Interviewer: The target is the integrase/recombinase XerD from the Microgenomates group, possibly just one domain of it: MVKSHPFLTEKDLEKILNAPINCHPSQRFIINTIIQLLWDSGARISEVTNLKVEDFDSNEKFLTLRNTKNKQDRIVPVTDRVSKALTELVGGRKTGYIFKGRLDKPMSRLSAYFALKRRVTASGINKNIRPHSFRHHFITDKLNKGAVLPQVQRFVGHTSLSSTSLYYHYTQADLRKVLEI

The starting antibody Fv, numbered sequentially along its heavy (H:) and light (L:) chains, is: VH: QVQLVQSGAEVKKPGSSVKVSCKASGGTFSAYLISWVRQAPGQGLEWMGWILINEGIPNYAQKFQGRVIITADESSNTAYMELNSLKSEDTAVYYCAKPHPKKTKKKKLVNTKAYEIWGQGTMVTVSS VL: DIVLTQTPLSLPVSLGDQASISCRSSQSVKDSYGNNYLHWYLQKPGQSPKLLIYKASNRFSGVPDRFSGSGSGTDFTLKISRVEAEDLGVYFCSQAKSVDSQTFGAGTKLELK

This is the structural model for those sequences.
């Protein structure tokens, strides 16, 4: 049997965000913010869990996503809703991880992964939803809405075989347009 | 300019599988999205699915769920379509195709969602 | 799935005639921004399809101006003002409102009387 990748819907997102999980309200807010960011930006879960306070520009609503796998960092815009949530999580802090675990260490990728899986289970969705399912949704949704492929690829951090690619000079304004559709 | 070159014709027995390749060549490789479309002799076109090469996860037309496997090899700029449990009805020419962004008069790129570049087609014949 | 119904299925013509081909969709192919993701292709015998018209009315590069497309929502037309021998073949409409569920019309064969 060929295994197909599960296709996320907005209804699925609502169920996951509102899943009946008995946890501390602050943990619910942290995990909801992670999930919303995965949905709104197509970021990898490792990029999200590694975010530091200095990576978030609350005035311009940008994040610096640091990709430890290929070492190619990128600056991407964020939605108003994610920006508000990140601002609340950061508070008055000037340093440290946005998504804290124990002892001022980052929330581990594995902890965030299992928190997501618990949400999916509690939501009653009968799909094998993983963090990458959110990234696949983001890419597909933006292509469906008419975003050009190179802009979407720049947004999600695809490496072109040609480093002199035709679309090398996309502005932050261009990327924000991808986000707003 | 970019060309899509497909593997050669194949003759297969019912119940077997076929795997067709589609290699992008020329210029800058801009064929990050490859679709597969088939055409039975004397018939219309059927969309089978697409893959975004850099993500490696395909999307399939519902009709072909469970029988088609679409994959890609980013390092060789090649997409593949494998169709399993072949029947005589699967006799067709199989095409790969890709969109190409179009600049408007205002020199902005647009996504047409159309297929501007097509492979030459691969005839697959399923007979006993 | 959005079903595309082309009429006629066969269109005999003489060279120099005007030709008109209809494509009707079971659901609107217009997105919330007003884009009609309805395309027209020509396939000559033994060849791959070639894009003629994208997004209902836009001629693709190199397509002669005797080809024009019109329509919106569910009802679309391809017109050829003066048919030439090189225009003979099968014309397909297609829709890509969703990149995950694309469909084609059955085709219209443009052929000599």
């Amino acid at each position: 049997m060929v295994k197909s990748h599960p296709f996320l819907t907005e209804k699925d997102l609502e169920k996951i965000l509102n899943a009946p999980i008995n946890c501390h309200p602050s943990q619910r807010f942290i995990i909801n913010t992670i999930i919303q960011l995965l949905w709104d930006s197509g970021a990898r879960i490792s990029e999200v869990t590694n975010l530091k306070v200095e990576d978030f520009d609350s005035n311009e609503k940008f994040l610096t996503l640091r990709n430890t796998k290929n070492k190619q960092d990128r600056i991407v815009p964020v939605t108003d809703r994610v920006s508000k949530a990140l601002t609340e999580l950061v508070g008055g802090r000037k340093t440290g991880y946005i998504f804290k675990g124990r002892l001022d260490k980052p929330m581990s990728r594995l902890s965030a992964y299992f928190a997501l899986k618990r949400r999916v289970t509690a939501s009653g969705i009968n799909k094998n939803i993983r963090p990458h399912s959110f990234r696949h949704h983001f890419i597909t949704d933006k292509l469906n809405k008419g975003a050009v492929l190179p802009q979407v690829q720049r947004f999600v951090g695809h490496t072109s075989l040609s480093s002199t690619s035709l679309y090398y000079h996309y502005t932050q304004a261009d990327l924000r347009k991808v986000l707003e559709i | 300019q970019v060309q899509l070159v497909q593997s050669g014709a194949e003759v297969k027995k019912p119940g077997s599988s076929v795997k067709v390749s589609c290699k992008a060549s020329g210029g800058t490789f801009s064929a990050y999205l490859i679709s597969w479309v088939r055409q039975a002799p004397g018939q219309g076109l059927e969309w089978m699915g697409w893959i975004l090469i850099n993500e490696g996860i395909p999307n399939y037309a519902q009709k072909f769920q469970g029988r088609v496997i679409i994959t890609a090899d980013e390092s060789s700029n090649t997409a593949y379509m494998e169709l399993n449990s072949l029947k005589s009805e699967d006799t067709a020419v199989y095409y790969c195709a890709k969109p190409h962004p179009k600049k408007t008069k205002k020199k902005k790129l647009v996504n047409t969602k159309a297929y501007e570049i097509w492979g030459q087609g691969t005839m697959v014949t399923v007979s006993s | 799935d959005i079903v595309l119904t082309q009429t006629p299925l066969s269109l005999p013509v003489s060279l120099g005639d005007q030709a008109s081909i209809s494509c009707r969709s079971s659901q609107s192919v217009k997105d919330s921004y007003g884009n009609n993701y309805l395309h027209w292709y020509l396939q000559k015998p033994g060849q791959s399809p070639k894009l003629l018209i994208y997004k209902a009315s836009n001629r693709f590069s190199g397509v002669p101006d005797r080809f024009s497309g019109s329509g919106s929502g569910t009802d679309f037309t391809l017109k050829i003002s003066r048919v030439e021998a090189e225009d003979l073949g099968v014309y397909f409409c297609s829709q890509a409102k969703s990149v995950d569920s694309q469909t084609f019309g059955a085709g219209t064969k443009l052929e000599l009387k």

Designer: Every structure and effect here is a computer prediction, with nothing measured in a lab.

Interviewer: The first design swaps H:Phe29 to Tyr in CDR-H1, where the phenylalanine grazes the target's Leu161. What happens?

Designer: The swap is predicted to be harmless. Tyrosine rests against the target's Pro150, but with no clear benefit, so the starting design remains the running best.

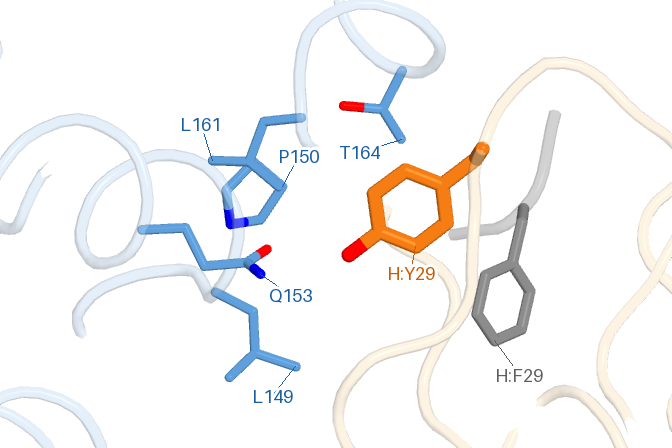
H:Phe29 to Tyr, with the old side chain gray, the new one orange, and target residues including Pro150 and Leu161 blue. Each close-up shows one of several predicted models, with close polar atoms joined by dashes; the text counts only contacts that most of the models share.

Interviewer: In the same loop, H:Tyr32 just brushes the target's Gln153. What about H:Tyr32 to Gly?

Designer: Predictions make no real distinction between the two. Glycine lightly touches the target's Leu149 and Gln153, so the ring probably contributes little. Tyrosine stays.

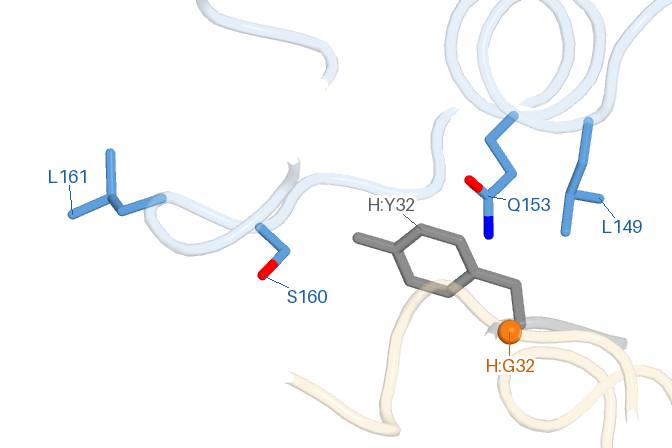
H:Tyr32 to Gly, near the target's Leu149 and Gln153.

Interviewer: And L:Asp100 to Tyr? This CDR-L3 aspartate skims the target's Phe7, Thr140 and Asn144.

Designer: That is predicted to be helpful, and becomes the running best. Tyrosine packs against the target's Phe7 and Thr140, while H:Trp50 gains contact with that same threonine. An aromatic ring probably covers this partly nonpolar patch better than a short, charged side chain.

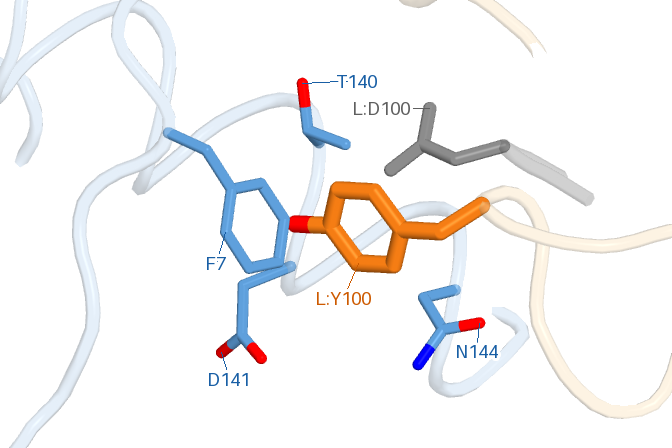
L:Asp100 to Tyr, with the target's Phe7, Thr140, Asp141 and Asn144.

Interviewer: H:Asn111 in CDR-H3 lies along the target's Gly146, Ala147 and Val148, hydrogen-bonding to the alanine's backbone. How does H:Asn111 to Phe fare?

Designer: It is predicted to be very harmful, and is dropped. The complex cannot be placed reliably. Phenylalanine has no side-chain group for that hydrogen bond, which may be the reason.

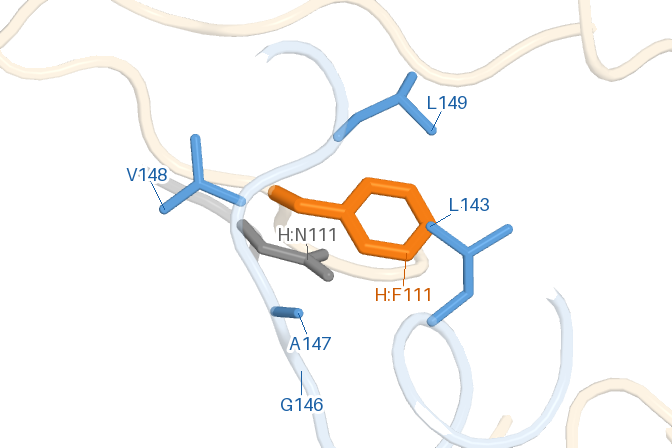
H:Asn111 to Phe, beside the target's Gly146, Ala147 and Val148.

Interviewer: What about H:Trp50 to Tyr, at the CDR-H2 residue resting on the target's Thr140?

Designer: Again the prediction is severe harm, with no trustworthy arrangement to inspect. The larger ring may support the neighboring antibody loops as well as touch the target, though that is a guess. Tryptophan stays.

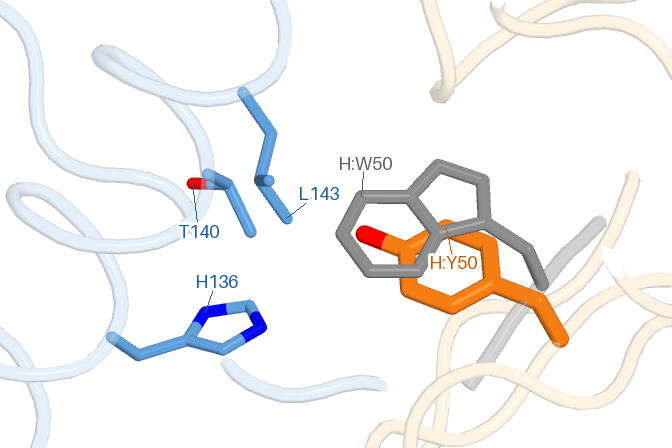
H:Trp50 to Tyr, near the target's His136, Thr140 and Leu143.

Interviewer: H:Leu109 in CDR-H3 contacts the target's Val148, Pro150 and Tyr168. Suppose we take H:Leu109 to Pro?

Designer: This comes out as harmless in the predictions, and is not kept. Of those contacts, proline retains only Val148, while H:Tyr60 and H:Gln65 reach the target's Ser4. Either the gains offset the losses or leucine's longer reach matters little.

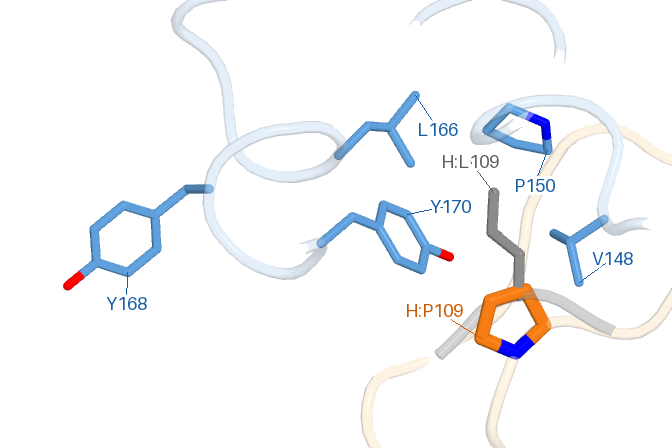
H:Leu109 to Pro, with the target's Val148, Pro150 and Tyr168.

Interviewer: Also in CDR-H3, H:Pro101 sits against the target's Pro150. What does H:Pro101 to Arg do?

Designer: It is predicted to do great harm, so proline stays. No dependable complex emerges. A long, charged side chain may suit this nonpolar spot poorly, and losing proline could loosen the loop.

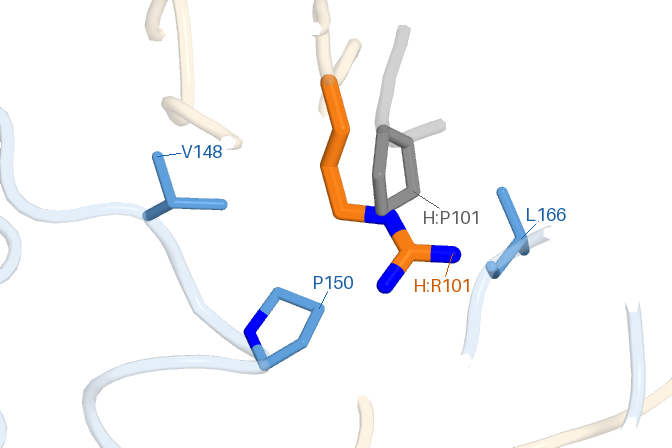
H:Pro101 to Arg, overlaid on the earlier design's pose, near the target's Val148, Pro150 and Leu166.

Interviewer: Next come two swaps together, L:Phe60 to Leu and L:Val99 to Ile. The first residue, in CDR-L2, has no lasting target contact. The second, in CDR-L3, touches the target's Asn144 and hydrogen-bonds to it through its own backbone.

Designer: The pair is predicted to be helpful and joins the running best. L:Leu60 stays off the target, and L:Ile99 keeps both interactions. Elsewhere, H:Asn59 and H:Tyr60 gain hydrogen bonds to the target's Ser4, while L:Tyr100 loses its packing on the target's Thr140. The interface may settle differently, but neither swap can be credited alone.

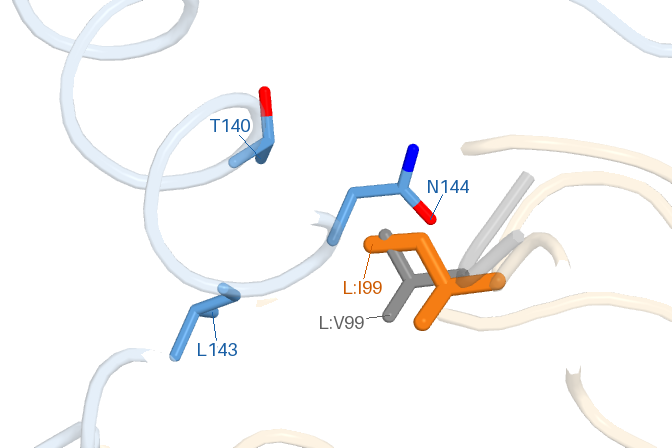
L:Val99 to Ile, with the target's Thr140, Leu143 and Asn144.

Interviewer: H:Leu52 in CDR-H2 nestles against the target's Leu143 and Leu149. And H:Leu52 to Ile?

Designer: Harmless, according to the prediction, and not carried forward. Isoleucine meets both leucines too, suggesting that this hydrophobic patch accepts either shape.

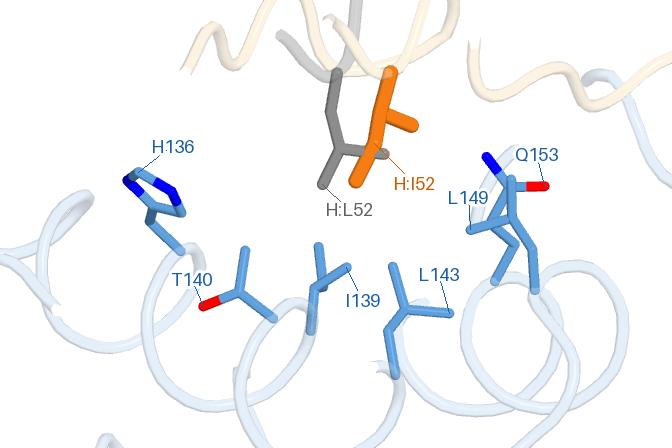
H:Leu52 to Ile, among the target's Ile139, Leu143 and Leu149.

Interviewer: H:Asn111 now hydrogen-bonds to the target's backbone at Leu143 and Ala147, still lying along Gly146 to Val148. What about H:Asn111 to Thr?

Designer: The swap is predicted to be very harmful and is discarded. It yields no credible placement. Since both a large ring and a small polar side chain fare badly, the site probably needs the particular reach and hydrogen bonding of asparagine's amide.

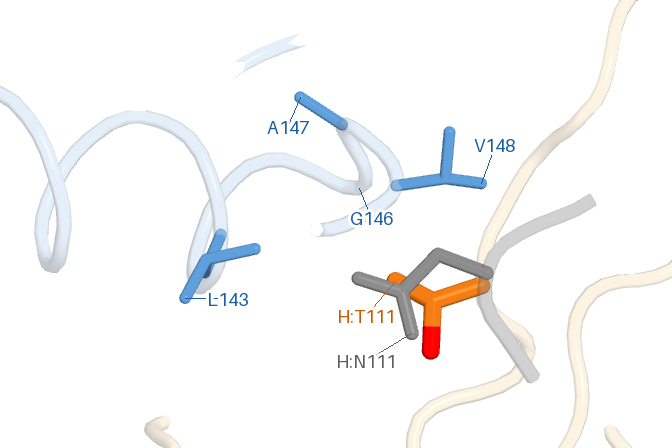
H:Asn111 to Thr, by the target's Leu143, Gly146, Ala147 and Val148.

Interviewer: H:Pro58 in CDR-H2 makes no consistent target contact. What follows from H:Pro58 to Ile?

Designer: It is predicted to be very helpful, giving a new running best. Isoleucine makes no consistent contact either, but its neighbors change partners. H:Ile57 gains packing on the target's Ile139. H:Glu55 gives up the target's His132 and Arg135 for hydrogen bonds to Gln153 and, through its own backbone, His136. H:Trp50 loses the target's Thr140. Removing proline's backbone constraint may let the loop seat better.

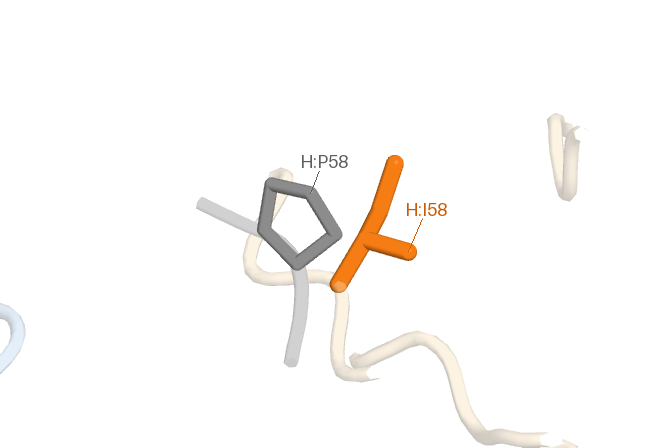
H:Pro58 to Ile, with no target residue near enough to draw.

Interviewer: And H:Leu33 to Trp, where the CDR-H1 leucine only grazes the target's Leu149?

Designer: That one is predicted to be harmful, so leucine stays. Tryptophan reaches the target's Leu143, but H:Glu55 loses its backbone bond to the target's His136, and L:Tyr100 shifts from the target's Ser4 and His5 to Phe7. The added bulk probably disturbs the fit.

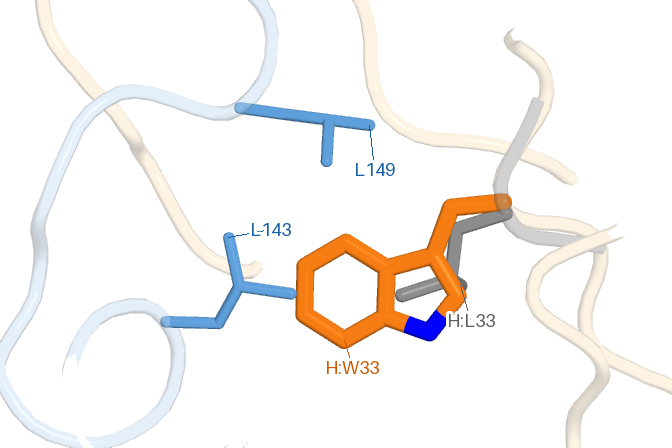
H:Leu33 to Trp, with the target's Leu143 and Leu149.

Interviewer: L:Ser98 in CDR-L3 lightly touches the target's Asn144. How about L:Ser98 to Asp?

Designer: The predicted effect is neutral, and serine stays. Aspartate hydrogen-bonds to that asparagine, as does H:Lys113. Losing the H:Glu55 backbone bond and L:Tyr33's packing on the target's Ile181 may cancel the gain.

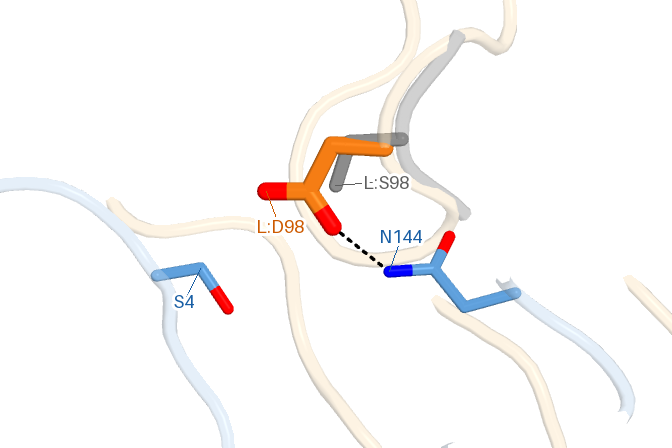
L:Ser98 to Asp, near the target's Ser4 and Asn144.

Interviewer: H:Ala31 in CDR-H1 touches the target's Leu161, and its backbone hydrogen-bonds to the target's Gln153. What about H:Ala31 to Gln?

Designer: It is predicted to be harmless, and is not adopted. Glutamine keeps the backbone bond and packs on the target's Gln153 instead of Leu161. That bond needs no particular side chain, which may explain the tolerance.

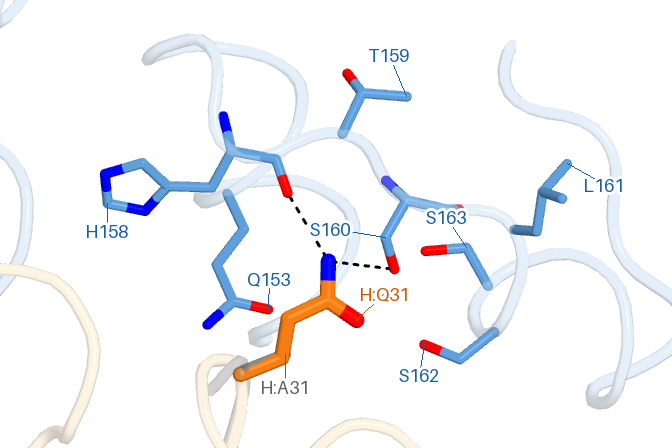
H:Ala31 to Gln, with the target's Gln153, Ser160 and Leu161.

Interviewer: Which design is best overall?

Designer: The one combining H:Pro58 to Ile, L:Phe60 to Leu, L:Val99 to Ile and L:Asp100 to Tyr. It is predicted to be far better than the start, with a confidently modelled interface.

Its sequence is: VH: QVQLVQSGAEVKKPGSSVKVSCKASGGTFSAYLISWVRQAPGQGLEWMGWILINEGIINYAQKFQGRVIITADESSNTAYMELNSLKSEDTAVYYCAKPHPKKTKKKKLVNTKAYEIWGQGTMVTVSS VL: DIVLTQTPLSLPVSLGDQASISCRSSQSVKDSYGNNYLHWYLQKPGQSPKLLIYKASNRLSGVPDRFSGSGSGTDFTLKISRVEAEDLGVYFCSQAKSIYSQTFGAGTKLELK

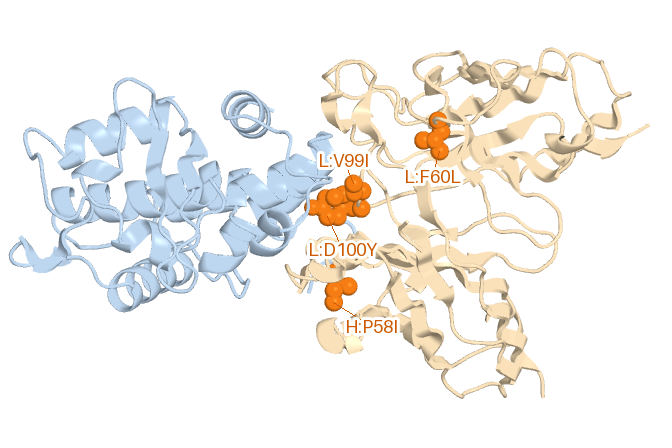
The final complex, with the target pale blue, the binder pale orange and the changed side chains as orange spheres.

Interviewer: What does this target want from a binder?

Designer: The predictions favor aliphatic side chains at H:52 and H:57, covering the target's Ile139, Leu143 and Leu149. In CDR-H3, they favor H:Pro101 against the target's Pro150, and H:Asn111 bonded to the backbone of its Gly146 to Val148 loop. Tyrosine suits L:100, finally lying over the target's Ser4, His5 and Pro6 and hydrogen-bonding to Thr140.

Further hydrogen bonds link H:Asn54 to the target's His158, H:Glu55 to His136 and Gln153, and L:Ile99 and H:Lys113 to Asn144. Away from direct contact, isoleucine is favored over proline at H:58.

The predictions argue against replacing H:Asn111, shrinking H:Trp50 to tyrosine, or putting arginine at H:101 or tryptophan at H:33. An added contact alone is no assurance of a better design.